# Substitutions in a minibinder against an Mth938-like protein

The target is an Mth938-like domain-containing protein from Burkholderiales.

Target sequence: MKLHAERIEGTNAIARHGKDGVMVNGVQFTSSVVVPWTGLVTLWPVARFADLNTEHFAALAQHEPELILFGSGEKLRFPPASLLRTLIDRRIGFETMDTAAACRTYNVLLSEGRNVVAGLLFEH

Starting binder sequence: MSSESIDEFEEIYKEIRNFFIELLIDAKESGQPGITRILVILFLRYSRFFFIFYVRIEEEEEKKKKQ

Computed backbone of the complex, before any changes:
Amino acid sequence: MKLHAERIEGTNAIARHGKDGVMVNGVQFTSSVVVPWTGLVTLWPVARFADLNTEHFAALAQHEPELILFGSGEKLRFPPASLLRTLIDRRIGFETMDTAAACRTYNVLLSEGRNVVAGLLFEH
Amino acid sequence: MSSESIDEFEEIYKEIRNFFIELLIDAKESGQPGITRILVILFLRYSRFFFIFYVRIEEEEEKKKKQ
Repeated sequence: MKLHAERIEGTNAIARHGKDGVMVNGVQFTSSVVVPWTGLVTLWPVARFADLNTEHFAALAQHEPELILFGSGEKLRFPPASLLRTLIDRRIGFETMDTAAACRTYNVLLSEGRNVVAGLLFEH
Repeated sequence: MSSESIDEFEEIYKEIRNFFIELLIDAKESGQPGITRILVILFLRYSRFFFIFYVRIEEEEEKKKKQ
């Protein structure tokens, strides 16, 4: 059996991504998703940027990552700073970018052994 | 600071971040592991400091609106 060249054993690489979703560990996700560097990939119960709240970002932070990558949808959008304040207190990094860029950036950081969580918003 | 200044800040941030991400991905796809590793370290440090700065600017703007 041949492992994927850029996958570190036991990590959640994003194998495919597009406007309609991402594939992780052979599973296709078509709605918003949380992809931690290791552990379970879970649904992210938010379908619109305007509905984001502090609990959505707390769900990302619970993995205790070095960096949260927020994929804000088809284009870059900055979440209100009030939703992100606790990340500073916990010394967790944060970046916002369109969801496609987040997937590509996530895979590079993952391949370099970083503890990164992607929160990927898909608005349908 | 005015709403126009905040929009300029976000545009400058977007351009710098996009440039940084392009460098990072290009180094990885070109098989440049030493450069890739350095860019990852710099990206993580830059992102944390920039994020703290962004939040502080936004909080100062909210305080001014309430006064």

Every structure and binding outcome here is a computational prediction, not a measurement.

## The edge around target Phe78 and Ile88

The first mutant changes binder isoleucine 52 to lysine, which does not appreciably alter the predicted association. Both side chains rest against target Ile88 from helix 2, so lysine's hydrocarbon stem can probably stand in for isoleucine. The starting design remains the incumbent, meaning the best design so far and the parent of the next mutant.

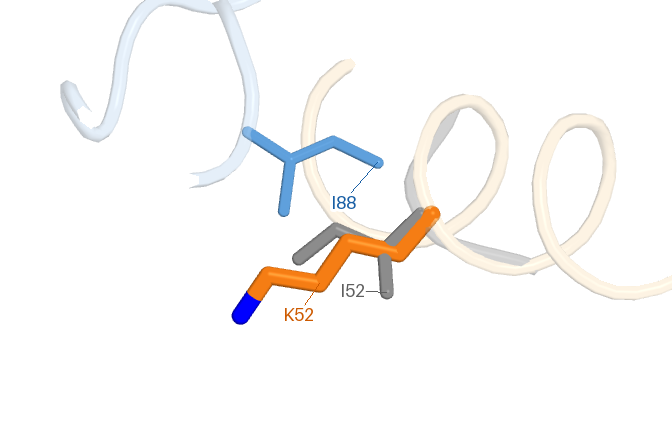
Binder isoleucine 52 to lysine beside target Ile88, with the old side chain gray, the new one orange and the target blue. Here and below, any dashes link polar atoms that lie close in one sampled model; only those that persist from model to model count as bonds in the text.

Changing binder glutamate 10 to alanine and glutamate 59 to lysine leaves the predicted hold looser. Ala10 still touches target Phe78, but Lys59 gives up a salt bridge to target Arg85. That lost charge pair is a plausible cause, though neither substitution is tested alone. Both are dropped.

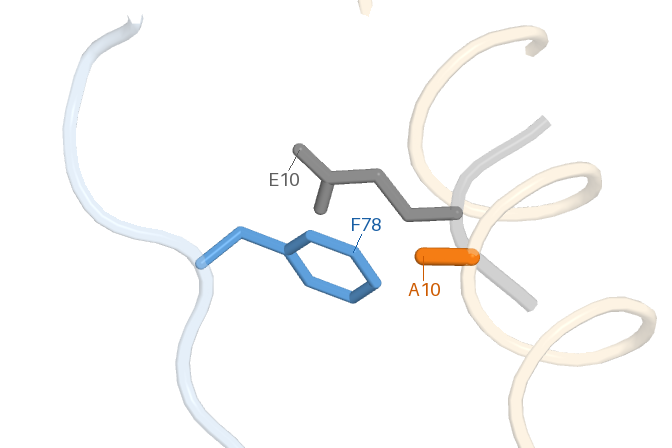
Binder glutamate 10 to alanine beside target Phe78.

The mutant combining binder glutamate 10 to lysine, lysine 14 to valine, phenylalanine 51 to asparagine and isoleucine 52 to lysine shows improved predicted binding. Lys10 stays against target Phe78, and Val14 reaches that ring as well as target Leu76. Asn51 trades contact with target Leu84 and Leu87 for a hydrogen bond to the backbone of target Phe94, while Lys52 only grazes target Ile88. This comparison cannot divide the credit, and all four enter the new incumbent.

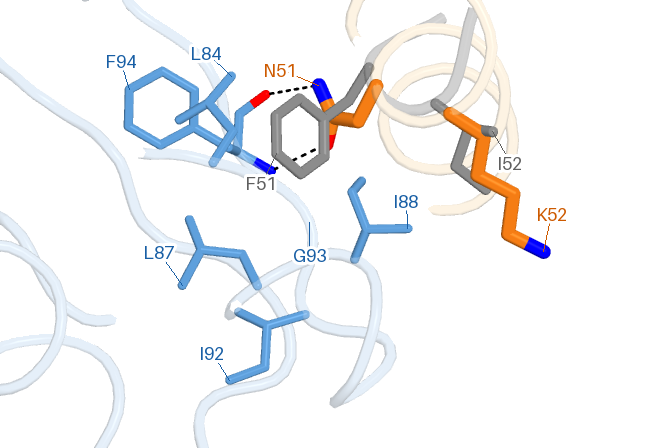
Binder phenylalanine 51 to asparagine and isoleucine 52 to lysine, with target Leu84, Leu87, Ile88 and Phe94.

Basically, changing binder tyrosine 13 to tryptophan moves predicted binding nowhere. The larger ring keeps the hydrogen bond to target Glu95 and adds contact with target Phe78, but the extra packing brings no evident benefit in this design. Tyr13 stays.

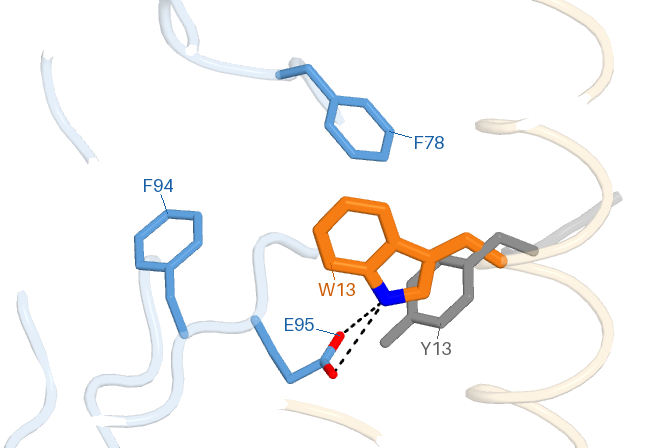
Binder tyrosine 13 to tryptophan, with target Phe78, Phe94 and Glu95.

Relative to the incumbent, changing binder phenylalanine 49 to isoleucine leaves the modelled association about the same. Neither residue makes lasting contact with the target, and the substitution is not kept.

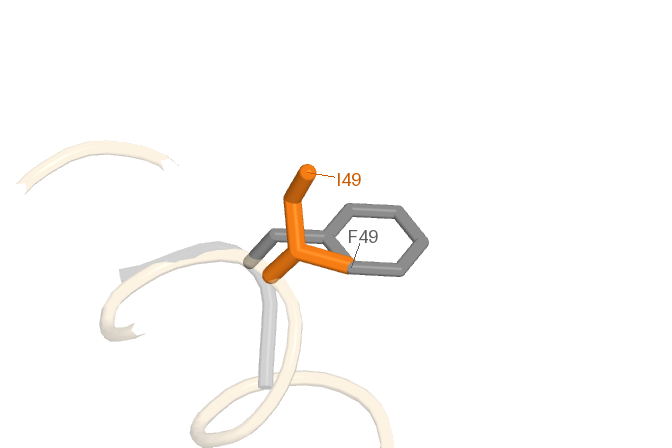
Binder phenylalanine 49 to isoleucine, with no target residue close enough to draw.

Changing binder asparagine 51 to leucine leaves the predicted hold much as it was. Leucine cannot make the side-chain hydrogen bond to the target Phe94 backbone, and binder Ser47 loses its hydrogen bonds too, but position 51 regains target Leu84 and Leu87. Hydrophobic packing may compensate for the polar losses. Asn51 stays.

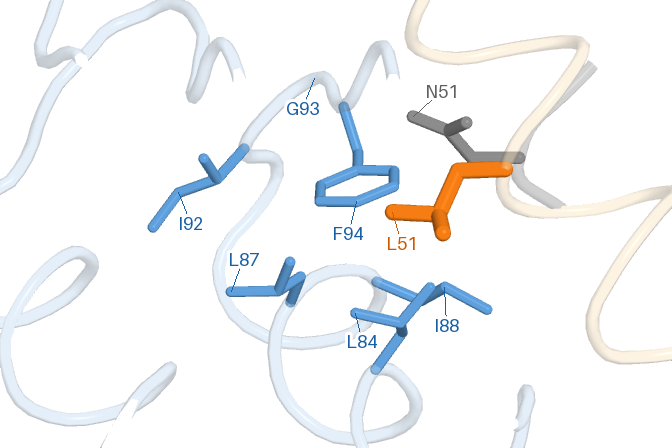
Binder asparagine 51 to leucine, with target Leu84, Leu87, Ile88 and Phe94.

The mutant returning binder lysine 10 to glutamate shows reduced predicted binding. Either residue lies against target Phe78, so the contacts do not explain the difference. A positive charge may suit the aromatic ring or its surroundings better than a negative one. Lys10 is retained.

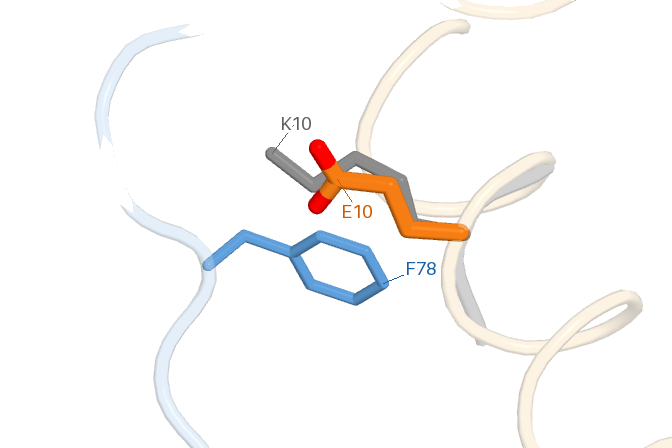
Binder lysine 10 to glutamate beside target Phe78.

## The strand around target Glu95

Changing binder arginine 17 to proline pushes predicted binding sharply downward. Arginine forms a salt bridge with target Glu95 and a hydrogen bond to the target Thr96 backbone, whereas proline just brushes Glu95. Binder Tyr13 and Ser47 also lose their hydrogen bonds to this strand. Lacking a backbone NH, proline probably disturbs helix 1 as well. Arg17 stays.

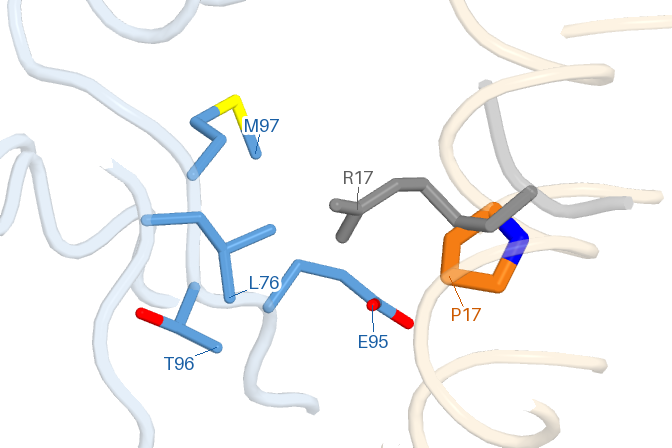
Binder arginine 17 to proline, with target Leu76, Glu95, Thr96 and Met97.

Changing binder valine 14 to isoleucine and serine 47 to leucine greatly weakens the predicted association. Ile14 touches the same target residues as valine. Leu47 lies against target Leu67, Gly93 and Glu95 but loses serine's hydrogen bonds to Glu95 and the Phe94 backbone. The Leu51 mutant loses those bonds without a net penalty, so added bulk against the strand may be the larger problem, although Ile14 cannot be ruled out. Neither is kept.

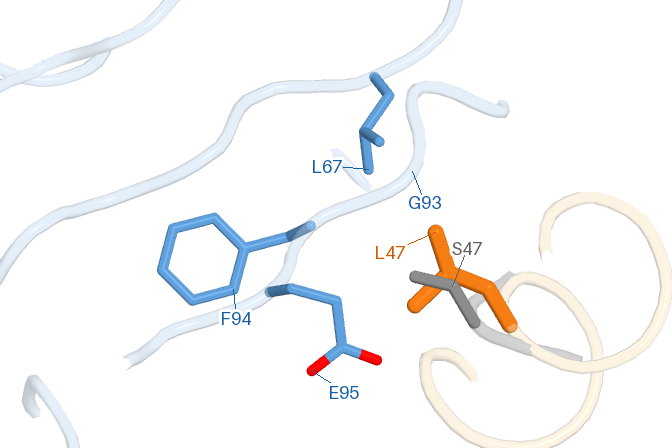
Binder serine 47 to leucine, with target Leu67, Gly93, Phe94 and Glu95.

Changing binder glutamate 11 to lysine, arginine 17 to lysine, phenylalanine 43 to leucine and arginine 48 to lysine leaves the computed hold about as it was. Lys17 preserves the links to target Glu95 and Thr96, and Leu43 keeps target Leu67 and Glu95 while adding Leu109. Position 11 has no steady partner, and Lys48 loses a hydrogen bond to the target Arg91 backbone. Similar chemistry at the contacting positions may explain the tolerance. The incumbent stands.

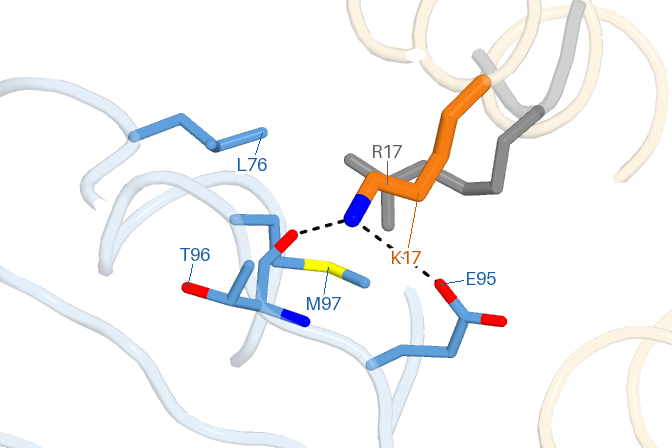
Binder arginine 17 to lysine, with target Leu76, Glu95, Thr96 and Met97.

## The flank of helix 2 and the contact face of helix 1

The mutant changing binder tyrosine 46 to phenylalanine and phenylalanine 49 to isoleucine shows improved predicted binding and becomes the incumbent. Neither position steadily touches the target before or after, though binder Phe43 gains contact with target Leu109. Since Ile49 alone is neutral, Phe46 appears to matter, by itself or together with Ile49. The effect is presumably indirect, perhaps through the binder's own packing.

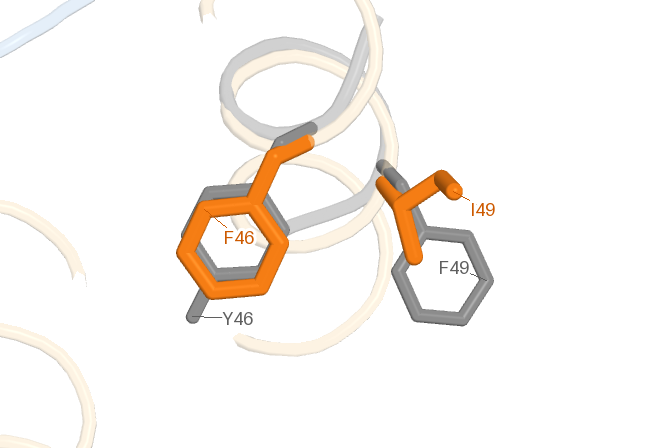
Binder tyrosine 46 to phenylalanine and phenylalanine 49 to isoleucine, with no target residue near enough to show.

Changing binder valine 14 to alanine pushes predicted binding neither up nor down. Alanine loses target Phe78 and only skims target Leu76, which suggests that valine's packing contributes little. Val14 remains in the incumbent.

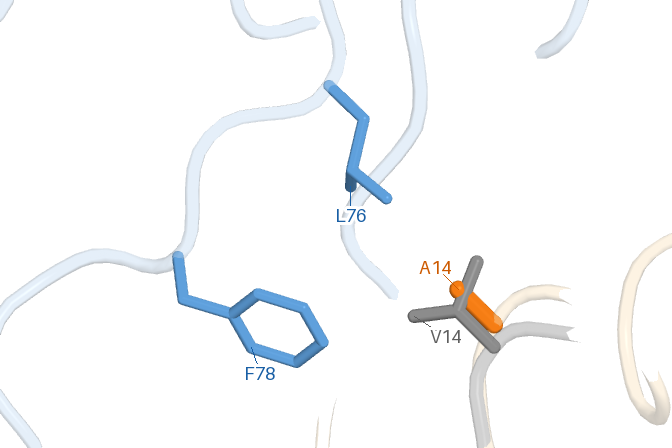
Binder valine 14 to alanine, with target Leu76 and Phe78.

Changing binder tyrosine 13 to lysine, arginine 17 to lysine, glutamate 29 to proline and tyrosine 54 to glycine greatly weakens the predicted association. The binder cannot be placed reliably, so its new contacts are unknown. In the incumbent, Tyr13 hydrogen-bonds to target Glu95 and Tyr54 covers target Phe78, Ala81 and Leu84. Removing both rings while adding residues unfavorable to helices could damage interface and fold alike. The set is discarded.

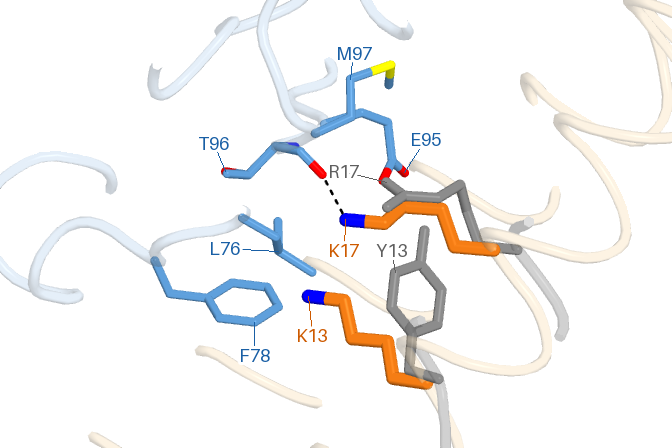
Binder arginine 17 to lysine and tyrosine 13 to lysine, with target Phe78, Glu95 and Thr96.

Changing binder lysine 10 to arginine, valine 14 to isoleucine, lysine 28 to valine and arginine 48 to aspartate leaves the predicted hold looser. Positions 10 and 14 keep their partners. Val28 loses the hydrogen bond to target Ser111 and the salt bridge to target Glu112, and Asp48 loses the bond to the target Arg91 backbone. These polar losses are likely contributors, though none is isolated. The incumbent stays.

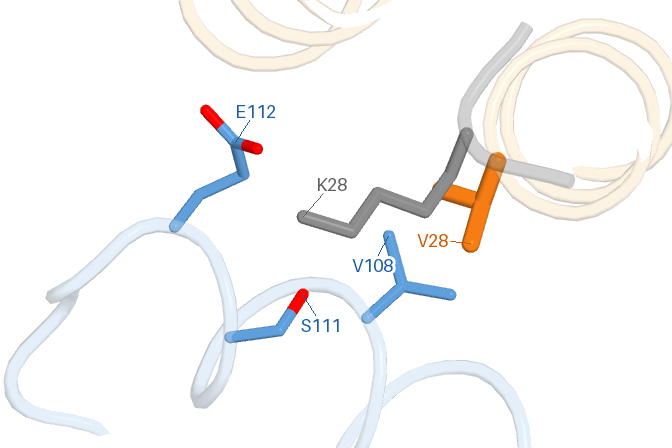
Binder lysine 28 to valine, with target Val108, Ser111 and Glu112.

The mutant changing binder tyrosine 13 to tryptophan, now alongside Phe46 and Ile49, shows improved predicted binding. Tryptophan again keeps the hydrogen bond to target Glu95 and adds target Phe78. Elsewhere, binder Phe43, Asn51 and Lys52 pick up target Leu67, Leu84 and Ile88 respectively, while some other packing is lost. With the same local contacts giving a different outcome, the benefit seems to depend on the surrounding sequence. Trp13 is carried forward.

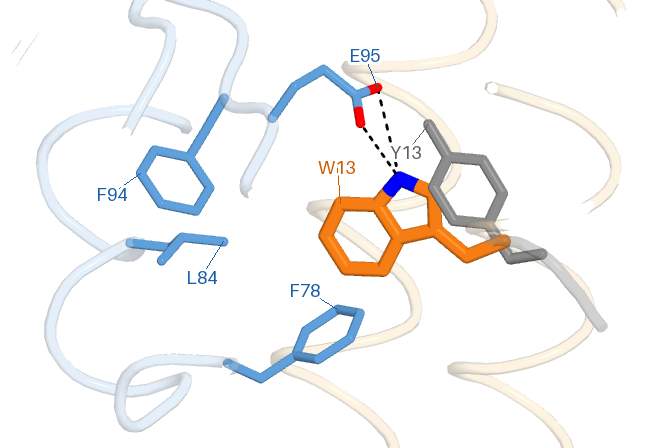
Binder tyrosine 13 to tryptophan, with target Phe78, Leu84, Phe94 and Glu95.

## From the binder's N-terminus to the central strand

Basically, changing binder serine 2 to methionine pushes predicted binding downward. Neither residue has a steady target partner, yet binder Trp13, Asn51 and Lys52 lose target Phe78, Leu84 and Ile88 respectively. The contacts do not reveal how this substitution would cause that shift. Ser2 stays.

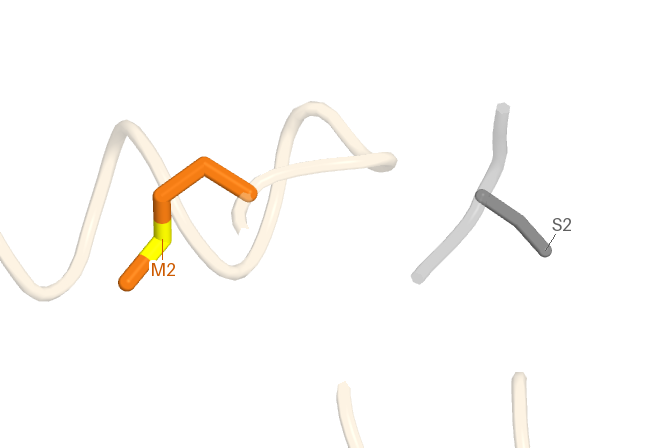
Binder serine 2 to methionine, with the old binder overlaid on the new pose and no target residue close enough to draw.

Changing binder serine 47 to aspartate, lysine 52 to leucine, glutamate 58 to aspartate and glutamate 59 to tyrosine weakens the modelled association. Asp47 hydrogen-bonds to the target Phe94 backbone but puts a negative charge beside target Glu95, and Tyr59 forfeits the salt bridge to target Arg85. Positions 52 and 58 still touch target Ile88 and Ala81. Repulsion and the missing charge pair could both contribute, and nothing is kept.

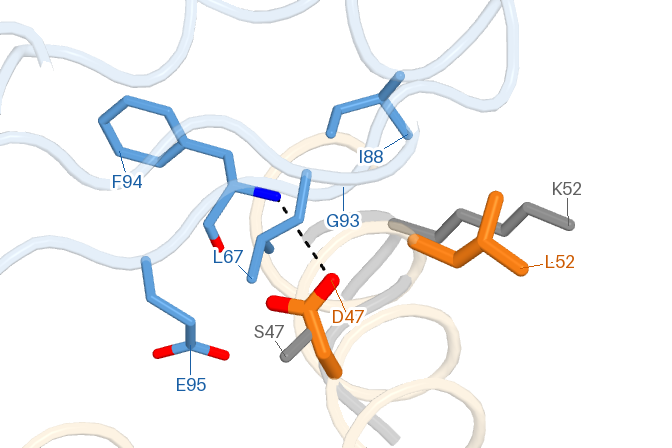
Binder serine 47 to aspartate and lysine 52 to leucine, with target Leu67, Ile88, Phe94 and Glu95.

Changing binder arginine 17 to alanine leaves the predicted hold looser. The salt bridge to target Glu95, the bond to the target Thr96 backbone and the contact with target Met97 all disappear. Because alanine suits a helix, this suggests that the long, positive side chain itself matters. Arg17 is retained.

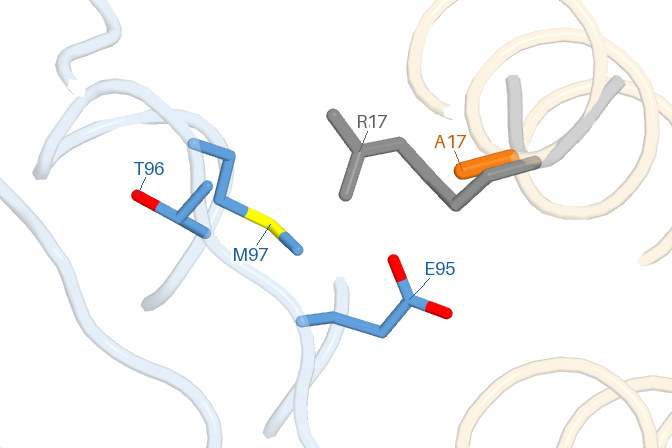
Binder arginine 17 to alanine, with target Glu95, Thr96 and Met97.

## The whole interface

The best design overall carries Lys10, Trp13, Val14, Phe46, Ile49, Asn51 and Lys52. It is predicted to bind far better than the starting design, with a confidently modelled interface.

Final binder sequence: MSSESIDEFKEIWVEIRNFFIELLIDAKESGQPGITRILVILFLRFSRIFNKFYVRIEEEEEKKKKQ

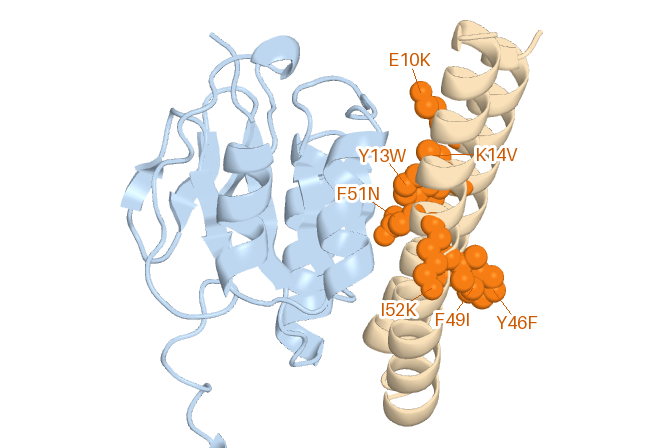
The whole final complex, with the target pale blue, the binder pale orange and side chains that differ from the start as orange spheres.

The predictions favor a binder that surrounds target Glu95 with complementary groups: a long, positive residue at position 17, an aromatic hydrogen-bond donor at 13 and probably a small, neutral, polar residue at 47. Beside target Phe78, they prefer lysine to glutamate at binder position 10. Away from the contact face they favor Phe46 with Ile49, the setting in which Trp13 outperforms tyrosine.

Binder Tyr54 against target Phe78, Lys28 paired with target Glu112, Arg48 at the target Arg91 backbone and Glu59 paired with target Arg85 also look worth keeping, although that evidence comes from combined substitutions. There is more freedom at binder positions 14 (valine or alanine), 51 (asparagine or leucine) and 52 (isoleucine or lysine).

The predictions argue against proline or alanine at binder position 17 and, for unclear reasons, methionine at 2. More tentatively, they disfavor bulk or negative charge at 47, and stripping away the interface's aromatic rings while adding helix-breaking residues.